The target is the heme-degrading monooxygenase IsdG.

Target sequence: MSVVKINAISVPEGAGPELEKRFAARKHAVDQEPGFEGFQLLRPTAGEDRYFVVTTWASEEDFQRWRDGRMPAAHAAEQGGRPAPVATGADLLEFEVVDLG

Starting minibinder: SMSPEDRYYARELKRLNAMVQNLRILIIFSDKNDLAALKGYYRQFKAIKKRLEEIIAAGVPPELLKEAKRIKKAAENLMEDLEELIAKAKARQ

The two are predicted to dock like this:
């Protein structure tokens, strides 16, 4: 059963556009991981102030293997600016995708 | 059922896991030449690891102990990866 994991990231004032640029530059960074199904970066507009990094996995086991594994790309990294450090109080939201037929 | 103390530690482990996972995401999408950011992430993992060591020493129930050790190993693995990234960033300066 597919699962969805959401990292809720507090982004310092003014850092949003740079964060978006960095994610765009490396949007395929996780593509080669077994069971990875997709990636979205959600910009907050109302009701929530944090950015959401949404990843979809074919199974909980596939997510946990990636979660607990080493960094896959310890080699050549793309150049660019940096996102601000994550503030304390980070959240991870976890879901199963209901098969609606 | 869980005691209040066990529920407290369960919530702590959820927060620490989320911190580790958020840091992992930030590193994956980071500028690998930004030595200051990489060192900042490393310091955050050290603090997370220390807190996990305290939780493990507190004598939590087996399921929470297993989770604490998993998170600690994940943090330690990422710290090793960061050490390599930091060394490479220093060499490029």
């Amino acid at each position: 059963m597919s699962v969805v994991k959401i990292n809720a990231i507090s982004v310092p004032e003014g850092a949003g556009p740079e964060l978006e640029k960095r994610f765009a530059a490396r949007k395929h960074a996780v593509d080669q991981e077994p069971g990875f199904e997709g990636f979205q970066l959600l910009r907050p507009t109302a009701g929530e102030d944090r950015y959401f990094v949404v990843t979809t996995w074919a199974s909980e086991e596939d997510f946990q293997r990636w979660r607990d594994g080493r960094m896959p790309a310890a080699h050549a990294a793309e150049q660019g600016g940096r996102p601000a450090p994550v503030a304390t109080g980070a959240d991870l939201l976890e879901f199963e995708v209901v098969d609606l037929g | 059922s869980m005691s209040p103390e066990d529920r407290y530690y369960a919530r702590e482990l959820k927060r620490l896991n989320a911190m580790v996972q958020n840091l992992r995401i930030l590193i994956i999408f980071s500028d690998k030449n930004d030595l200051a950011a990489l060192k900042g992430y490393y310091r955050q993992f050290k603090a997370i690891k220390k807190r996990l060591e305290e939780i493990i020493a507190a004598g939590v129930p087996p399921e929470l102990l297993k989770e604490a050790k998993r998170i600690k190993k994940a943090a330690e693995n990422l710290m090793e990866d960061l050490e390599e990234l930091i060394a490479k960033a220093k060499a490029r300066q």

All the structures and outcomes we discuss are model predictions, and none comes from an experiment.

## Variant 1: positions 44 and 70

We begin with Q to K at position 44 and R to H at position 70, a pair expected to reduce affinity. Position 44, in the binder's second helix, goes from no lasting contact to grazing the target's V86. In the third helix, the binder's R70 lies against target residues R67 and D68, forming a salt bridge with D68. Histidine hydrogen-bonds to both but gives up that bridge, which may be the cost. The starting design remains our baseline.

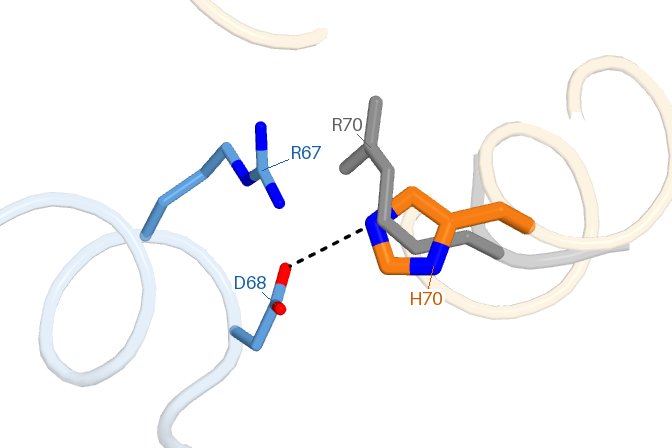
R to H at position 70 beside the target's R67 and D68, with the old side chain gray, the new one orange and target residues blue. The close-ups each come from a single predicted structure, whose polar contacts are dashed; the text counts only contacts that most of the models share.

## Variant 2: positions 24 and 37

Now take R to V at position 24 with A to Y at position 37. This variant is also expected to reduce affinity. In the first helix, valine still touches the target's W66 but cannot supply arginine's hydrogen bond to its backbone. In the second, tyrosine adds a hydrogen bond to the target's R22 and rests along its loop from R82 to P85. Those additions apparently fail to offset the losses, though either edit could be responsible. We keep neither.

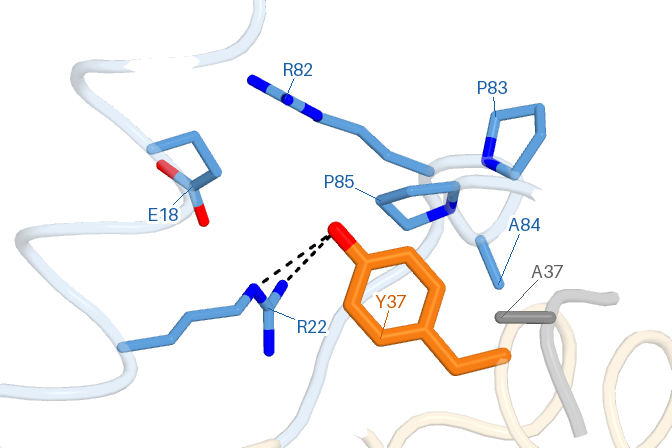
A to Y at position 37, with the target's R22 and R82 through P85.

## Variant 3: positions 24 and 25

Combining R to M at position 24 with I to Y at position 25 is expected to reduce affinity sharply. In the baseline, the binder's R24 bonds to the backbone of target W66, while its I25 nestles among the target's N7, F23, V53 and W66. The variant cannot be placed reliably on the target, so we have no new contacts to interpret, and we drop it.

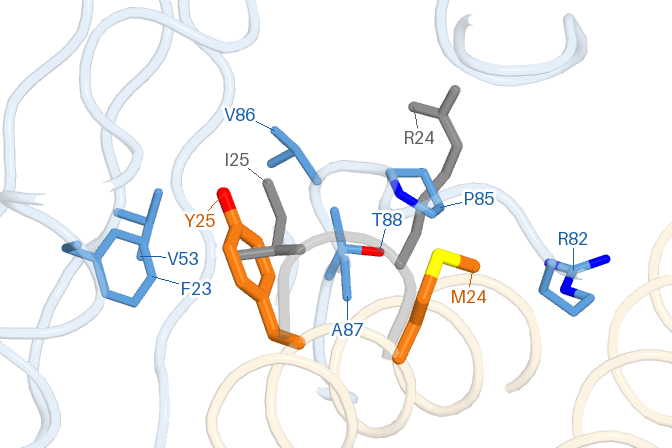
R to M at position 24 and I to Y at position 25, with target residues including F23 and V53.

## Variant 4: positions 22 and 25

What about N to R at position 22 with I to H at position 25? Again, the expectation is greatly reduced affinity. The binder's N22, in the first helix, hydrogen-bonds to the target's N7 and the backbone of its A8. Replacing it while making position 25 more polar may disturb neighboring anchors, but no dependable binding arrangement emerges to tell us. The baseline stands.

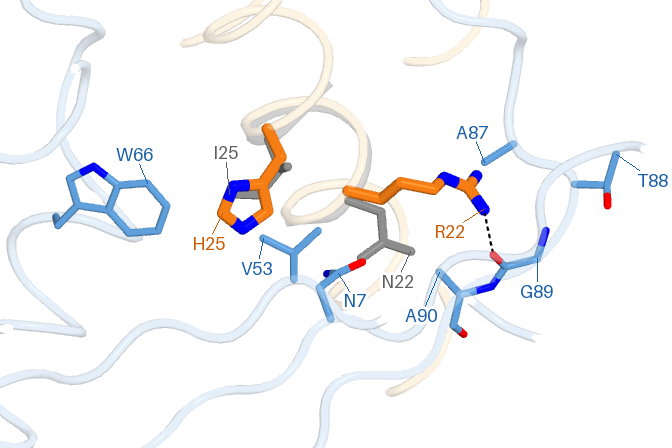
N to R at position 22 and I to H at position 25, with target residues including N7, V53 and W66.

## Variant 5: positions 25 and 88

With I to W at position 25 and K to W at position 88, expected affinity is about unchanged. The binder's W25 keeps the target's N7, V53 and W66 as neighbors, trades F23 for V30 and T55, and hydrogen-bonds to N7. Position 88, in the third helix, has no persistent contact either way. So a large ring can fit at position 25, and bulk alone is unlikely to explain the previous two results. Neither edit is adopted.

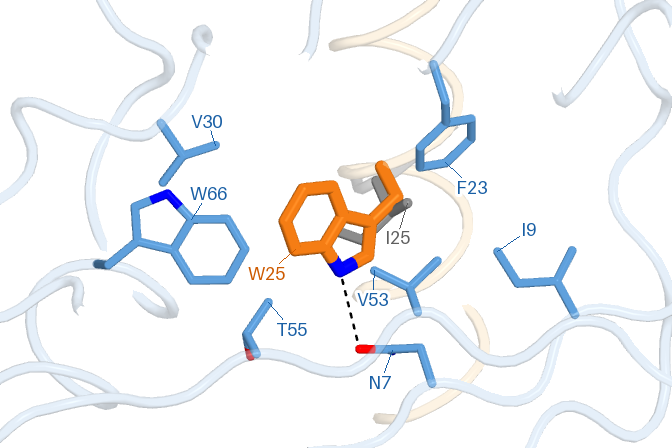
I to W at position 25 among the target's N7, F23, V30, V53, T55 and W66.

## Variant 6: position 37

Here is a single edit, A to D at position 37, and it is expected to leave affinity much as it was. Alanine has no regular partner, and aspartate only brushes the target's R22, P83 and A84. You might anticipate a salt bridge with that arginine, but none appears, perhaps because aspartate is short. We stay with alanine.

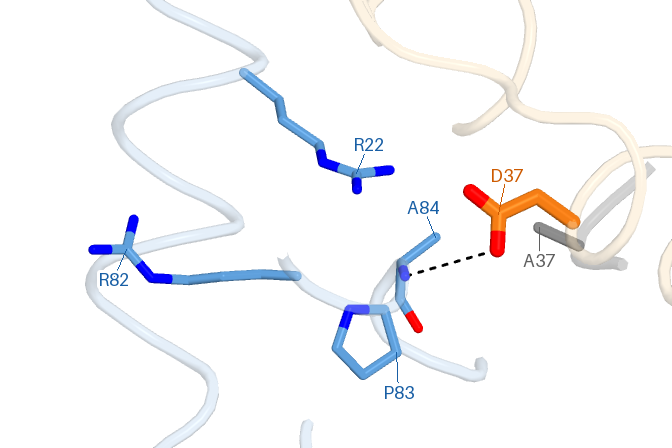
A to D at position 37, with the target's R22, P83 and A84.

## Variant 7: position 22

Changing N to S at position 22 makes little difference to expected affinity. Serine preserves the hydrogen bond to the target's N7, loses the one to the A8 backbone, and leans on I9 instead of A90. This suggests that a small polar side chain reaching N7 is sufficient here. The baseline keeps its asparagine.

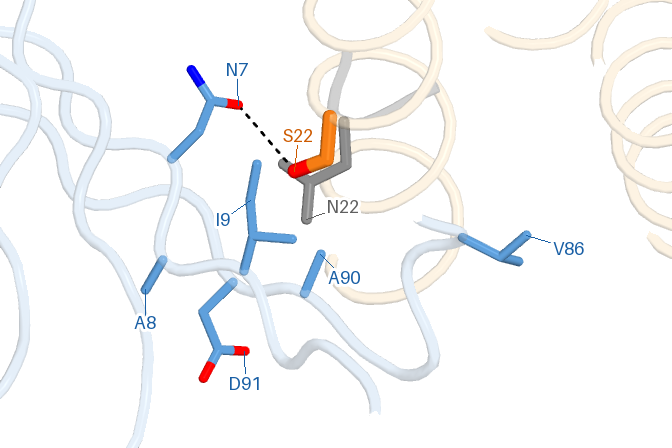
N to S at position 22, with the target's N7, A8, I9 and A90.

## Variant 8: positions 29 and 31

Next come F to H at position 29 and D to T at position 31, and affinity is expected to hold steady. Histidine, at the end of the first helix, meets the same target residues as phenylalanine: F23, R26 and F39. One flat ring seems able to stand in for another. In the following binder loop, threonine replaces aspartate's glancing contacts with packing against the target's A25 and R26. We carry neither forward.

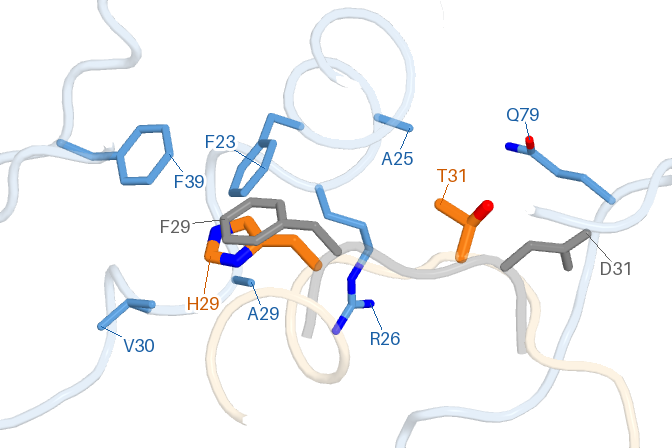
F to H at position 29 and D to T at position 31, with the target's F23, A25, R26 and F39.

## Variant 9: positions 77 and 85

In the third helix, N to L at position 77 and L to V at position 85 are together expected to enhance affinity. Position 77 loses a backbone hydrogen bond to the target's R70 but stays against that residue, and the binder's D81 now presses on it too. Position 85 gives up a faint touch on the target's A74. Leucine may suit the hydrocarbon stem of the arginine, although we cannot separate the edits. Both enter the baseline.

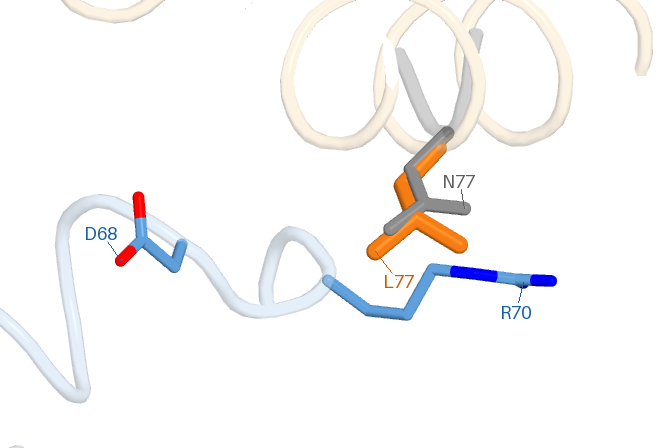
N to L at position 77, with the target's D68 and R70.

## Variant 10: positions 34 and 37

We now pair D to N at position 34 with A to E at position 37, and the expected result is enhanced affinity. Follow the target's R22. Its salt bridge moves from D34, in a binder loop, to E37 in the second helix, which also rests on the target's A84. The new N34 merely skims the target's G81 and R82. Glutamate reaches farther than the aspartate we tried at position 37, and a helix may hold the charge more steadily than a loop. The credit belongs to the pair, and we keep both.

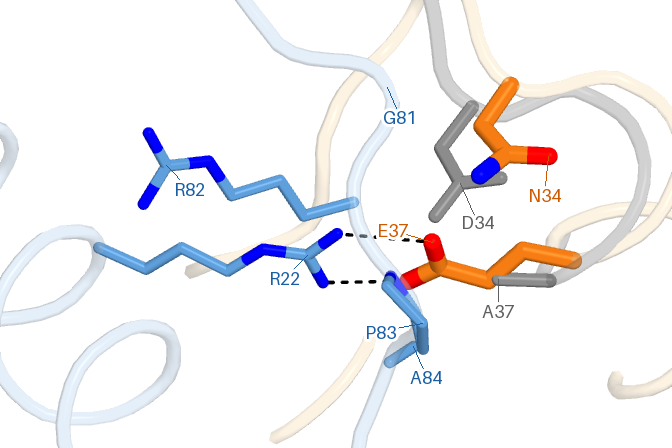
D to N at position 34 and A to E at position 37, with the target's R22, G81, R82 and A84.

## Variant 11: position 70

On its own, R to T at position 70 is expected to reduce affinity substantially. The binder's arginine packs against the target's R67 and D68 and pairs with the charge on D68, whereas threonine holds on to neither. Recall that the histidine variant lost this salt bridge too. Arginine's reach and charge seem worth any repulsion from the target's R67, and it stays.

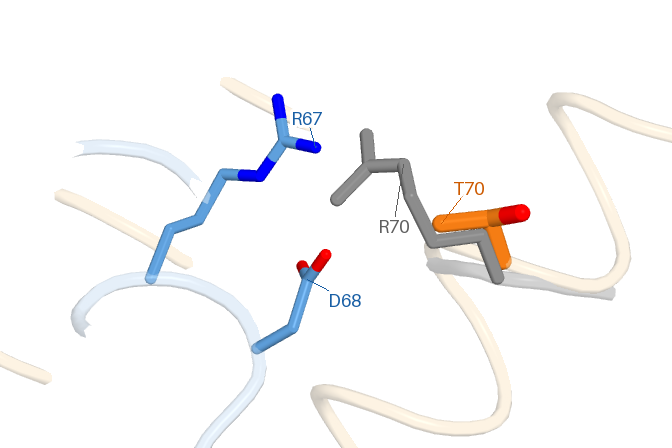
R to T at position 70, with the target's R67 and D68.

## Variant 12: positions 22 and 31

For N to T at position 22 with D to E at position 31, no real change in affinity is expected. Like serine, threonine retains the hydrogen bond to the target's N7 and touches I9, while letting go of the A8 backbone. In the binder's loop, glutamate exchanges a hydrogen bond to the backbone of target G81 for contact with target R26. These look like even trades, and the baseline is unchanged.

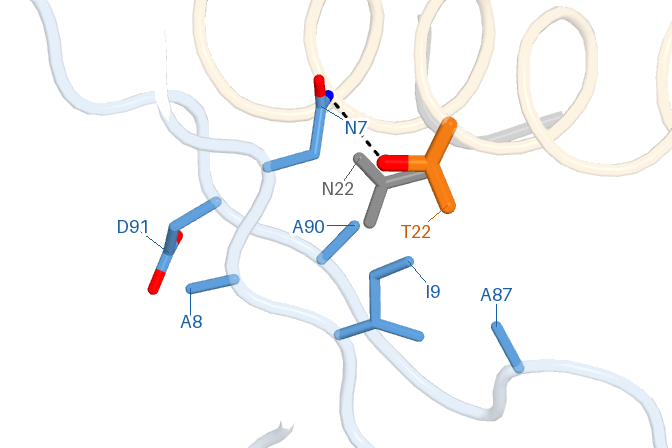
N to T at position 22, with the target's N7, A8, I9 and A90.

## Variant 13: positions 27 and 31

Suppose we combine I to M at position 27 with D to E at position 31. Expected affinity stays roughly level. In the first helix, methionine sits against the target's M71 as isoleucine does. The binder's E31 leaves target G81, lies against A25 and R26, and makes a backbone-to-backbone hydrogen bond with R22. Nearby packing is gained in some places and lost in others, which may balance out. We leave both edits behind.

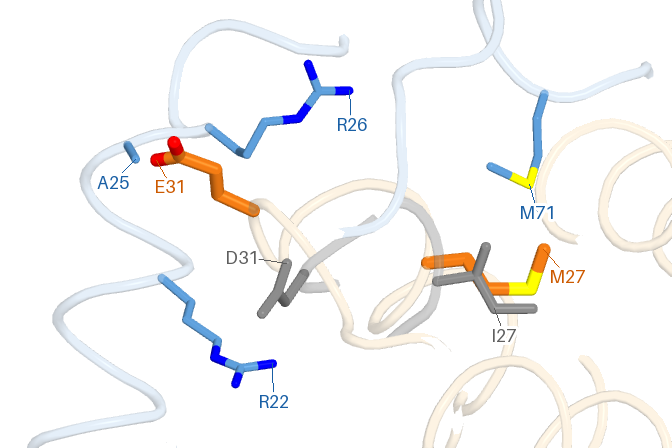
I to M at position 27 and D to E at position 31, with the old binder overlaid on the new pose beside the target's R22, A25, R26 and M71.

## Variant 14: position 18

Earlier in the first helix, A to F at position 18 is expected to reduce affinity. Both side chains contact the target's A90, D91 and L92, and the binder's N22 even gains some packing, so the contacts do not explain the loss. Possibly the ring is awkward to accommodate where a methyl group already reaches the surface. We retain alanine.

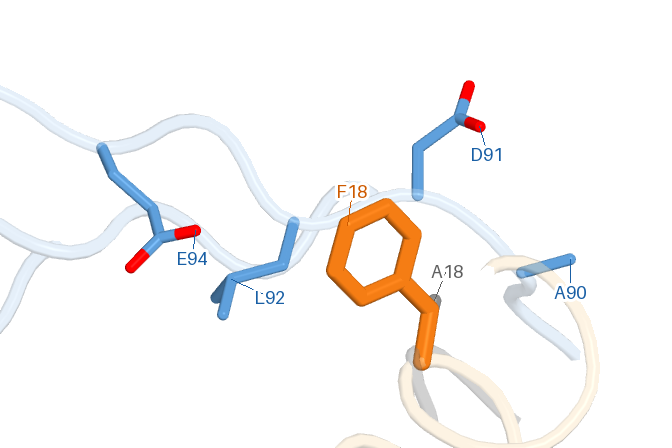
A to F at position 18, with the target's A90, D91 and L92.

## Variant 15: position 77

Returning to the third helix, we try L to Y at position 77, with essentially no expected effect on affinity. Tyrosine maintains leucine's contact with the target's R70 and extends to G69. Either side chain seems to give the arginine an adequate surface to lie on, and leucine remains in the baseline.

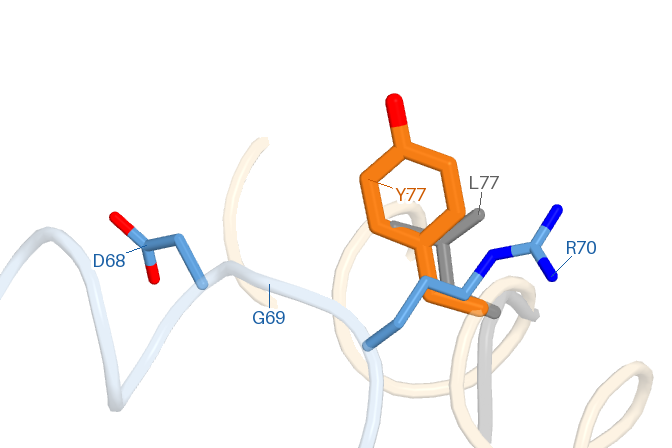
L to Y at position 77, with the target's D68, G69 and R70.

## Variant 16: position 81

One helical turn along, D to Y at position 81 is expected to enhance affinity. Notice what we give up: aspartate forms a salt bridge with the target's R70 and a hydrogen bond to the backbone of its M71. Tyrosine loses both, but covers the target's M71 and A74, and the binder's K88 gains a hydrogen bond to the A74 backbone. A broad ring on this nonpolar patch is plausibly worth more than polar bonds that compete with water. The edit joins the baseline.

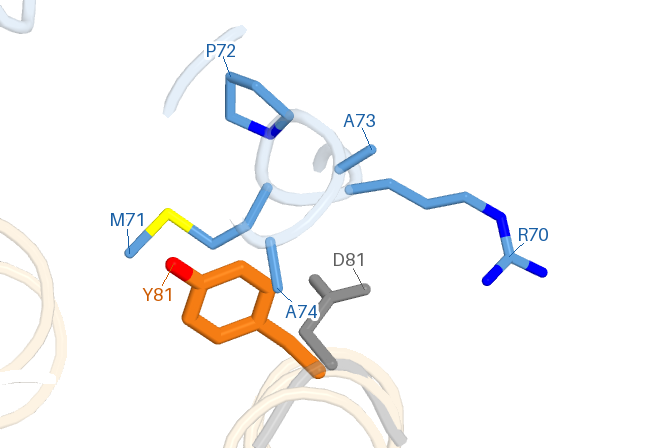
D to Y at position 81, with the target's R70 through A74.

## Variant 17: positions 27 and 41

Together, I to M at position 27 and Y to V at position 41 are expected to reduce affinity greatly. Methionine preserves contact with the target's M71. In the second helix, valine loses tyrosine's light touch on target P85, and the binder's N33 stops packing against target G80. Since the methionine appears tolerated in variant 13, suspicion falls on position 41, but that edit is not isolated, and such modest contact changes hardly explain so large a drop. We keep the baseline.

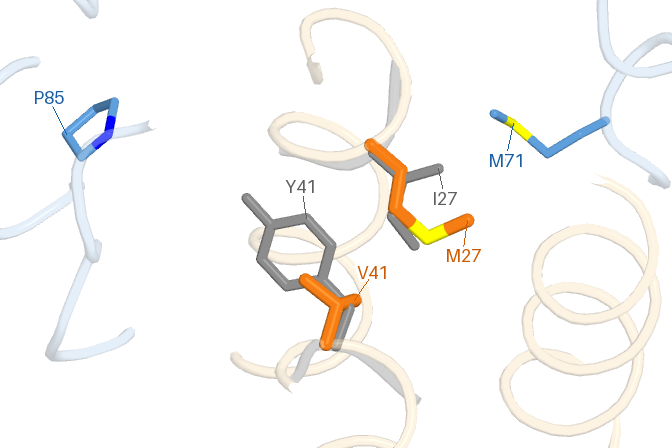
I to M at position 27 and Y to V at position 41, with the target's M71 and P85.

## What this target wants

The best design overall is variant 16, which is expected to enhance affinity greatly over the start. It carries D to N at position 34, A to E at position 37, N to L at position 77, D to Y at position 81 and L to V at position 85.

Final sequence: SMSPEDRYYARELKRLNAMVQNLRILIIFSDKNNLAELKGYYRQFKAIKKRLEEIIAAGVPPELLKEAKRIKKAAELLMEYLEEVIAKAKARQ

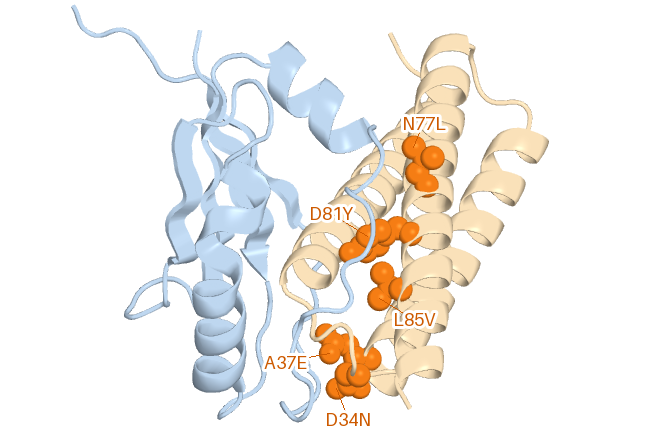
The whole final complex, with the target pale blue, the binder pale orange and side chains that differ from the start as orange spheres.

So what should you take away? The predictions favor a first helix that sets hydrophobic side chains at positions 25, 28 and 29 against the target's F23, F39, V53 and W66. Around them, they favor alanine at position 18, a compact hydrogen-bonding residue at 22 for the target's N7, and arginine at 24 for the backbone around target W66.

In the second helix, they favor glutamate at position 37 facing the target's R22, accompanied by asparagine at loop position 34, with tyrosine retained at 41. In the third, they favor arginine at position 70 for the target's D68, leucine or tyrosine at 77 against the target's R70, both tested with valine at 85, and tyrosine at 81 over the target's M71 and A74.

The clearest things to avoid, by these predictions, are losing the arginine at binder position 70 and putting a bulky ring at 18. Replacing the binder's R24 or Y41, or introducing arginine at 22 or tyrosine or histidine at 25, also looks risky, although that evidence comes only from paired edits.